The starting design was a 94-residue minibinder that lay against an exposed strand of methylmalonyl-CoA epimerase from Actinomycetes.

Target sequence: MFEGIDHVGYAVTDLDEAIRLHTEVLGWRLEHREVNAEQGVAEAMLVAGEGGPDRPRVQLLAPLTGDSPVGRFLARSGPGVQQVAYRVRDIEQVSTVLRARGLRLVHDRAVRGTGGSLVNFVHPRSTGGVLLEIVQPPGPPTGSGPS

Starting binder sequence: NKYLDELLEYFKNKEGFKLFLEAFKELEKRYSDEFIDKLYKALLEALKEVEDDDDDDDDFSFSIIERIDEDGEENVYIYVEDKNNGKERFVKVK

Folding the sequences together gives this model.
């Protein structure tokens, strides 16, 4: 069902500072960054070493506004780990199984996530207060558009 | 910036207008003036391609994505979706 940890998401107040820390001090590589207007977030995805499709990433998340989901997290808790994402091959199939097992998902259907992925979230009340993301990465690249 | 003005008109009556305004501020911080003109023109064109005739009902989302490819080259893309009709566009800007 799950293929592993896809990424750990850090809420930060200043995205550029956090990118610089990770790349220049910690030696991670910036894989991509995105301004997502709908979700109200500026984000970056980083990978260690040479990368590869199965290597877990660090995701950095800065809010565009204080009332966005990441902004509300910062207001409640300060900077820190905001989410953990589990990778799946078929998000709708897994979502069906998780609902059958009594978990409450945030969305009825998967929504677009960073880099063309499909995502859903398990409501924190179902996980003891931890925001759990379920992510289906885009299919293997074939030389067209981003994935 | 005339493209920014038109983009703001596009979103001024939409839910989340304040959020779109903050997104535009973030983009202007990130990109040069020359590139921001190109980016906004491309975004506006992409929005017009996905919209229905009935603008008041449309709910749009967009993202600006910067990806570092295998050769270390920076690529910049626009993603646009009209959530009411399901049309989407990916456009390479750089």
């Amino acid at each position: 069902m799950f293929e592993g940890i896809d990424h750990v998401g850090y809420a930060v107040t200043d995205l550029d500072e956090a990118i610089r820390l990770h790349t220049e001090v910690l030696g991670w590589r910036l894989e991509h960054r995105e301004v997502n207007a709908e979700q109200g977030v500026a984000e970056a995805m980083l990978v260690a070493g040479e990368g590869g499709p199965d290597r877990p990433r660090v995701q950095l998340l800065a809010p565009l506004t204080g009332d966005s989901p990441v902004g509300r997290f910062l207001a409640r808790s300060g900077p820190g780990v905001q989410q953990v994402a589990y990778r799946v091959r078929d998000i709708e199939q897994v979502s069906t199984v998780l609902r059958a097992r009594g978990l409450r998902l945030v969305h009825d259907r998967a929504v677009r996530g960073t880099g063309g992925s499909l995502v859903n979230f398990v409501h924190p009340r179902s996980t003891g207060g931890v925001l759990l993301e379920i992510v289906q990465p885009p299919g293997p690249p074939t030389g067209s558009g981003p994935s | 910036n005339k493209y920014l003005d038109e983009l703001l008109e596009y979103f001024k009556n939409k839910e989340g207008f304040k959020l779109f305004l903050e997104a535009f501020k973030e983009l202007e911080k990130r990109y040069s003036d020359e590139f921001i003109d190109k980016l906004y023109k491309a975004l506006l064109e992409a929005l017009k391609e996905v919209e229905d005739d009935d603008d008041d009902d449309d709910d749009f989302s967009f993202s600006i994505i910067e990806r570092i490819d295998e050769d270390g080259e920076e690529n910049v893309y626009i993603y646009v979706e009209d959530k009411n009709n399901g049309k989407e566009r990916f456009v390479k800007v750089k």

All structures and shifts in binding described here were computed, and none was checked by experiment.

The binder's first strand paired with the target's, its F62, I64, E66 and I68 making backbone hydrogen bonds to target A37, V35, R33 and E31, respectively. Alongside, the binder's second helix, from L19 to R30, covered a largely nonpolar target patch that included V35, A37, A42, L64 and T65. This design was the first baseline.

## Mutant 1: L19→M, I64→Y, F90→Q

Binder L19 had rested on target A37, G40 and T65, I64 had paired with target V35, and F90 had grazed target R112 and P146. With all three changed, predicted affinity fell sharply. Y64 kept the backbone bond, but M19 held only target T65, and several other helix contacts were lost. The bulky tyrosine may have displaced the helix, although no change was isolated.

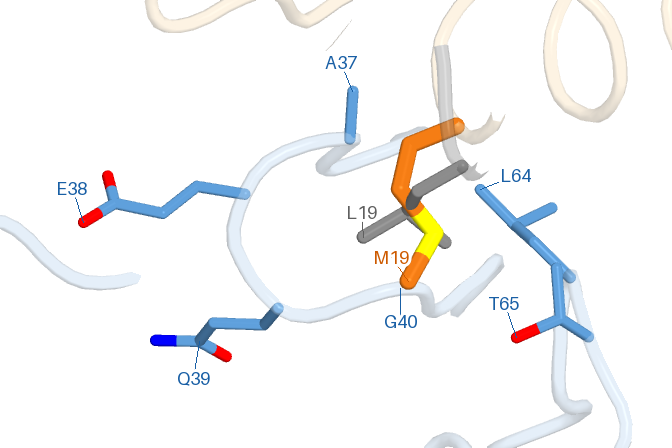
Binder L19→M near target A37, G40 and T65, with the old side chain gray, the new one orange and target residues blue. Dashes in these pictures mark polar contacts in a single prediction; only those that persist from model to model count as bonds in the text.

## Mutant 2: E22→Y, E66→L, F90→Q

In the baseline, E22 lay on target L64 and T65, E66 paired with target R33, and F90 brushed the interface's edge. The mutant was predicted to bind far worse. Y22 and L66 preserved their predecessors' contacts, while Q90 made no lasting one and binder L19, Y77 and K83 each lost some packing. Removing the acid beside target R33 may have cost a favorable attraction.

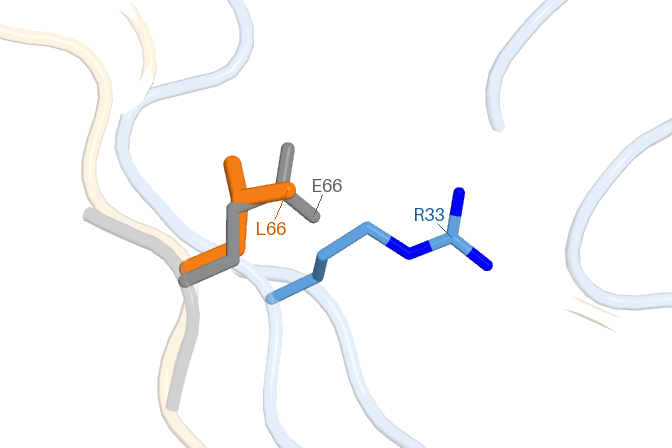
Binder E66→L beside target R33.

## Mutant 3: R30→D, I64→R, E66→Q

Binder R30 and E66 had both touched target R33, and I64 had paired with target V35. This combination scored far below the baseline, and no reliable bound arrangement emerged. An aspartate might have been expected to suit target R33, but any benefit was outweighed, perhaps by placing a charged arginine near the nonpolar patch.

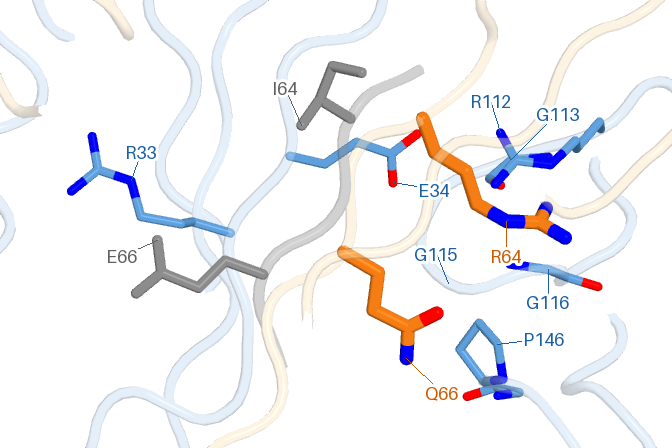
Binder I64→R and E66→Q, overlaid on the baseline's pose, near target R33, E34 and R112.

## Mutant 4: A23→G, E26→L, R67→N

Binder A23 had contacted target A37, E26 target A42 and L64, and R67 target H32. Predicted affinity was about unchanged, and the baseline was retained. G23 and L26 only skimmed the surface, while N67 hydrogen-bonded to target H32. That bond and new packing by binder K18, L19 and I64 may have offset the losses.

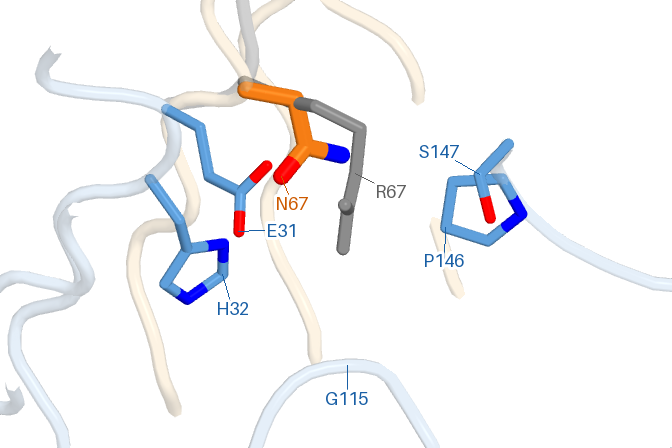
Binder R67→N near target E31, H32 and S147.

## Mutant 5: R30→Y

Binder R30 had leaned against target R33 despite their like charges. This change alone made predicted affinity fall steeply, and the binder could not be placed with confidence. Relieving the repulsion was evidently not enough. A long, flexible cation may suit this site, with target D16 nearby, better than a rigid ring.

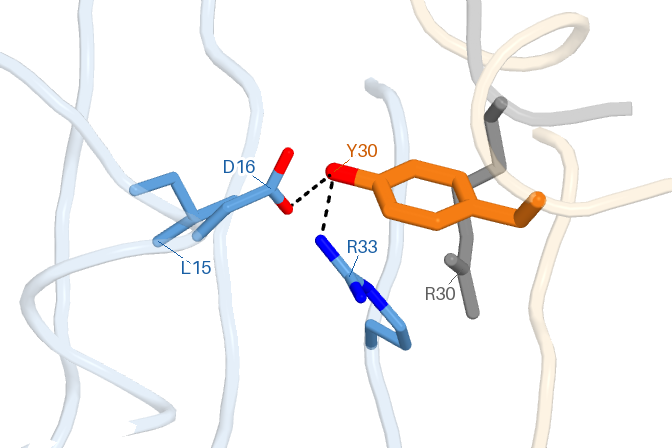
Binder R30→Y near target L15, D16 and R33.

## Mutant 6: K83→R

From a binder loop, K83 had formed a salt bridge with target E38. The mutant scored level with the baseline and was not adopted. R83 reproduced both the bridge and the packing, suggesting that either positive side chain served.

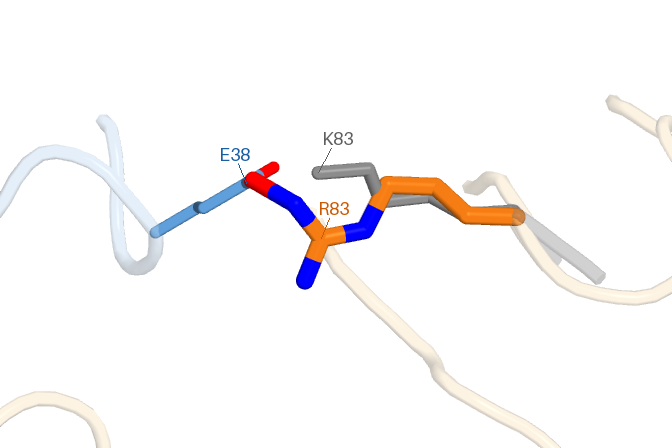
Binder K83→R beside target E38.

## Mutant 7: L19→I

Binder L19, which spanned target A37, G40 and T65, was exchanged for its isomer. Predicted affinity rose, and the mutant became the baseline. I19 touched only target T65, which binder K18 now reached as well. The contacts do not readily explain the gain, but a side chain branched close to the backbone may have let the helix settle more comfortably.

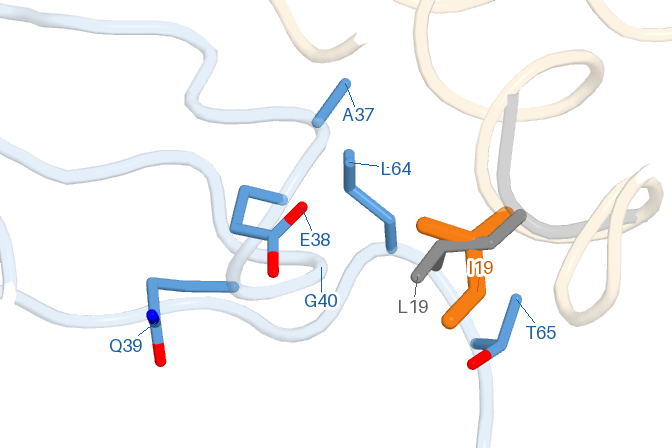
Binder L19→I near target A37, G40 and T65.

## Mutant 8: E22→K

Binder E22 had lain across target L64 and T65. With its charge reversed, the design was predicted to bind worse. K22 retained only target L64, and although I19 gained target A37, binder F20, A23 and E26 lost packing. No salt bridge had been broken, so a shift of the helix is a plausible cause.

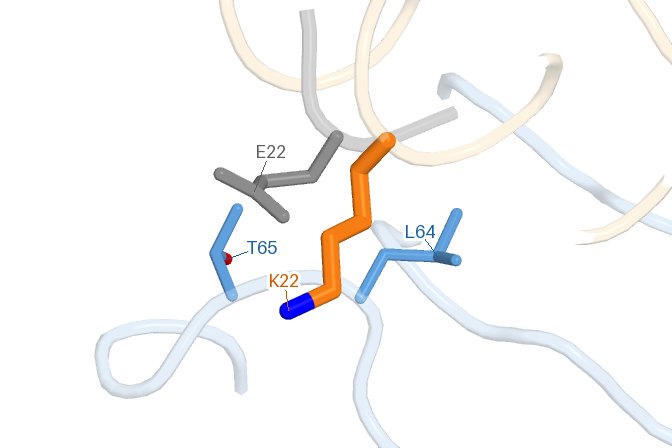
Binder E22→K beside target L64 and T65.

## Mutant 9: A23→G, L43→I, R67→Y

Binder A23 had sat on target A37 and R67 on target H32, whereas L43, in the third helix, had no persistent target contact. The mutant scored far below the baseline. Its placement was too uncertain to assign contacts, leaving open whether the fault lay at the interface or in the binder's own fold.

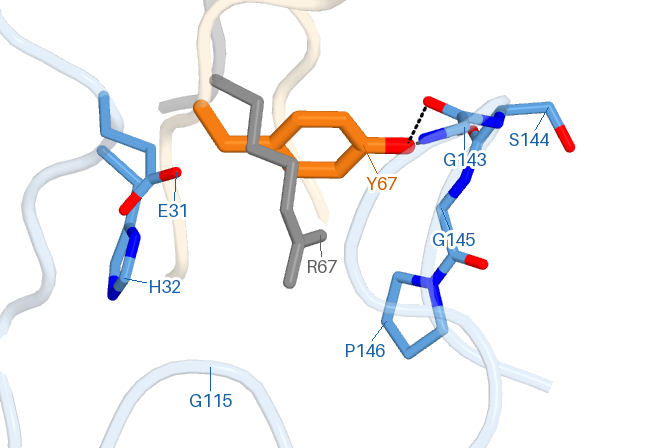
Binder R67→Y near target E31, H32 and P146.

## Mutant 10: G16→E, F20→L, S63→R

Binder G16 had stood clear of the target, F20 had touched target A37, and S63 had hydrogen-bonded to target E34. Predicted affinity fell. Neither E16 nor L20 engaged the target, while R63 formed a salt bridge with target E34 and reached N36. The bridge apparently did not compensate for disturbance elsewhere, including the release of target T65 by binder K18 and E22.

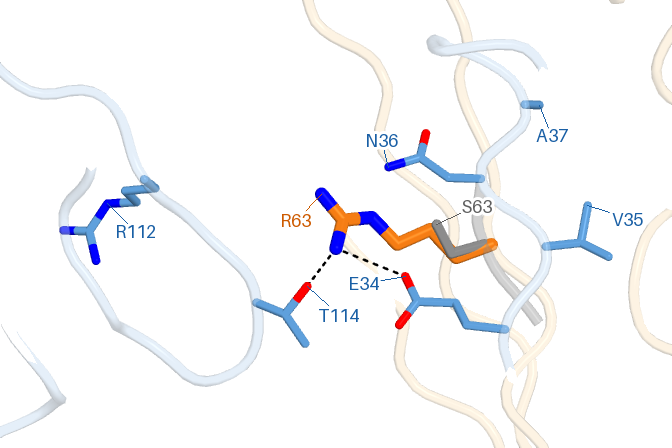
Binder S63→R near target E34, N36 and R112.

## Mutant 11: K18→R, S63→V, E88→D

Binder K18 had met target T65 and S63 had bonded to target E34, while E88 had no stable target partner. The mutant was predicted to bind about as well as the baseline, which stayed. R18 kept its contact, D88 made none, and V63 nestled against target E34 and N36. Compact packing may therefore have substituted for the serine's hydrogen bond.

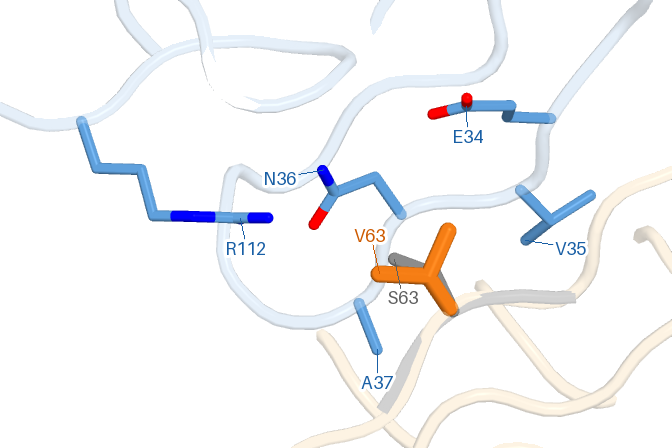
Binder S63→V near target E34, N36 and R112.

## Mutant 12: A23→G

The methyl group of binder A23, which rested on target A37, was now removed on its own. Predicted affinity fell a long way. G23 scarcely reached target V35 and L64, and binder F20, E22 and K83 lost packing, despite new polar contacts along the strand. Glycine probably left a gap and loosened the helix. Its tolerance in mutant 4, which differed at positions 19, 26 and 67, suggests that the cost depended on context.

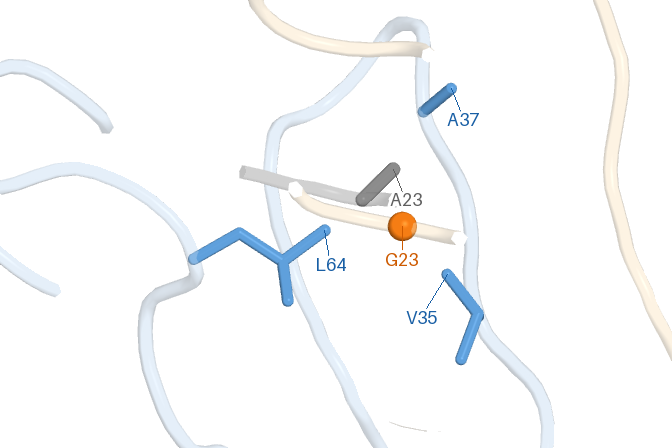
Binder A23→G near target V35, A37 and L64.

## Mutant 13: S61→V, I64→R, R67→M

Along the binder's pairing strand, S61 had touched target E38, I64 target V35, and R67 target H32. The result scored far below the baseline and gave no dependable model of the complex. Sharing I64→R with mutant 3 made that change a suspect, though it was never tested alone.

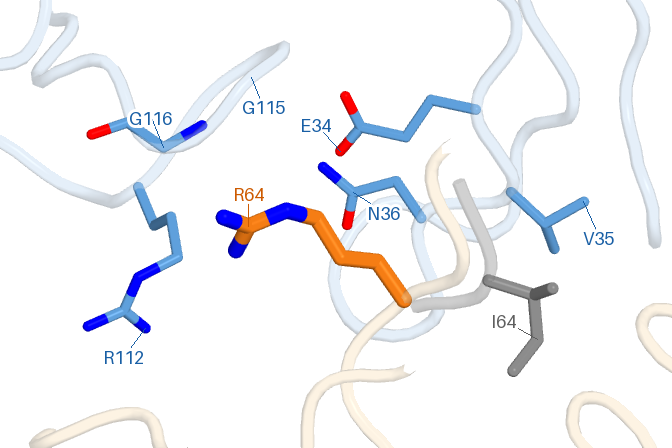
Binder I64→R near target E34, V35 and N36.

## Mutant 14: E26→D, I68→F, Y79→E

Binder E26 had covered target A42 and L64, I68 had met target L30 and E31, and Y79 had leaned on target R112. Much worse binding was predicted. F68 kept the old contacts, and salt bridges joined D26 to target R33 and E79 to target R112. However, D26 left the nonpolar patch and lay near the like-charged target D16, while binder L27 lost target V35. The lost packing may have outweighed the exposed ion pairs.

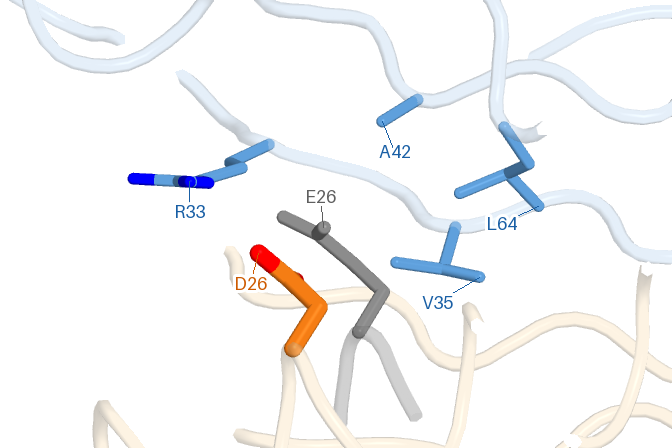
Binder E26→D near target R33, A42 and L64.

## Mutant 15: G16→E, I19→T, F20→L

Binder I19 had contacted target T65 and F20 target A37, while G16 had been free of the interface. The mutant scored above the baseline and replaced it. T19 moved onto target A37, binder A23 shifted to target V35, and E16 and L20 made no sustained contact. The smaller side chains may have reseated the helix. Mutant 10 had shared G16→E and F20→L, so the different outcome pointed to a benefit from T19, a penalty from R63, or both.

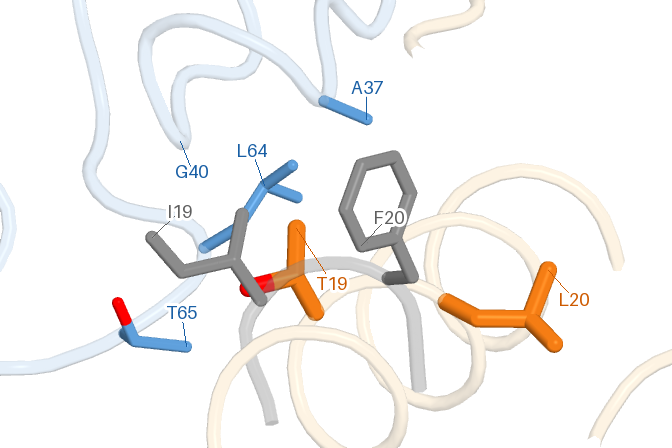
Binder I19→T and F20→L near target A37, G40 and T65.

## Mutant 16: F62→Y, S63→R, E70→K

Binder F62 had paired with target A37 and S63 had bonded to target E34, while loop residue E70 had no regular contact. Predicted affinity fell far below the baseline's. Y62 kept the pairing, K70 remained unengaged, and R63 bridged to target E34 and bonded to the backbone of target G113. Meanwhile, binder E26 and I64 lost packing on the nonpolar patch. As in mutant 10, accommodating the arginine may have disturbed the wider fit.

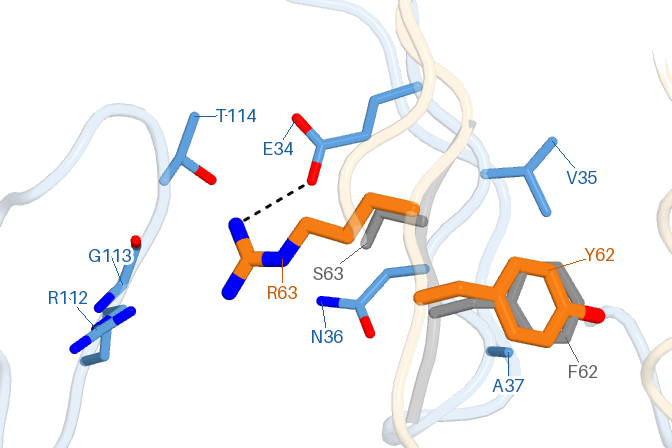
Binder S63→R and F62→Y near target E34, A37 and G113.

## The final design and the target's preferences

Mutant 15 was the best design overall and was predicted to bind far better than the start. It carried G16→E, L19→T (by way of isoleucine) and F20→L.

Final binder sequence: NKYLDELLEYFKNKEEFKTLLEAFKELEKRYSDEFIDKLYKALLEALKEVEDDDDDDDDFSFSIIERIDEDGEENVYIYVEDKNNGKERFVKVK

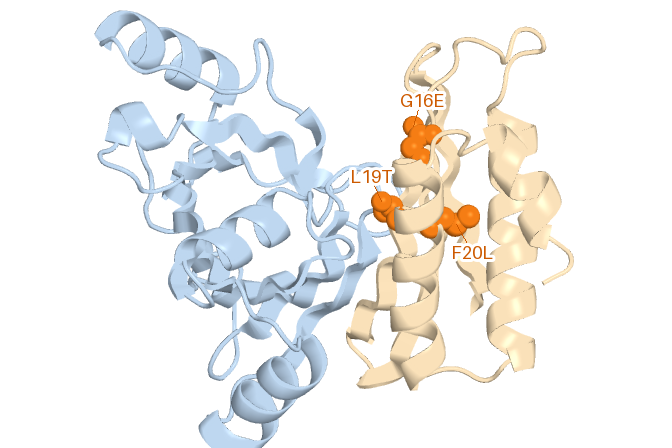
The final complex, with the target pale blue, the binder pale orange and the side chains that differ from the start as orange spheres.

The predictions favored a binder that paired its backbone, through positions 62, 64, 66 and 68, with target E31 to A37 while seating a helix on the adjacent nonpolar patch. On that helix they favored a β-branched residue at 19, alanine at 23, and glutamates at 22 and 26, long enough to pack on target L64, V35 and A42. Positive side chains suited the edges: binder K29 and R30 formed salt bridges with target D16 in the final model, and either lysine or arginine at 83 served target E38. On the strand, the preference was for a small residue at 63, serine or possibly valine, and for retaining isoleucine at 64.

Single changes argued against lysine at binder position 22, tyrosine at 30 and, unless compensated, glycine at 23. Arginine at 63 and arginine or tyrosine at 64 also appeared unfavorable, although that evidence came only from combined changes. Across the series, new salt bridges did not raise predicted affinity when the helix lost packing at the same time.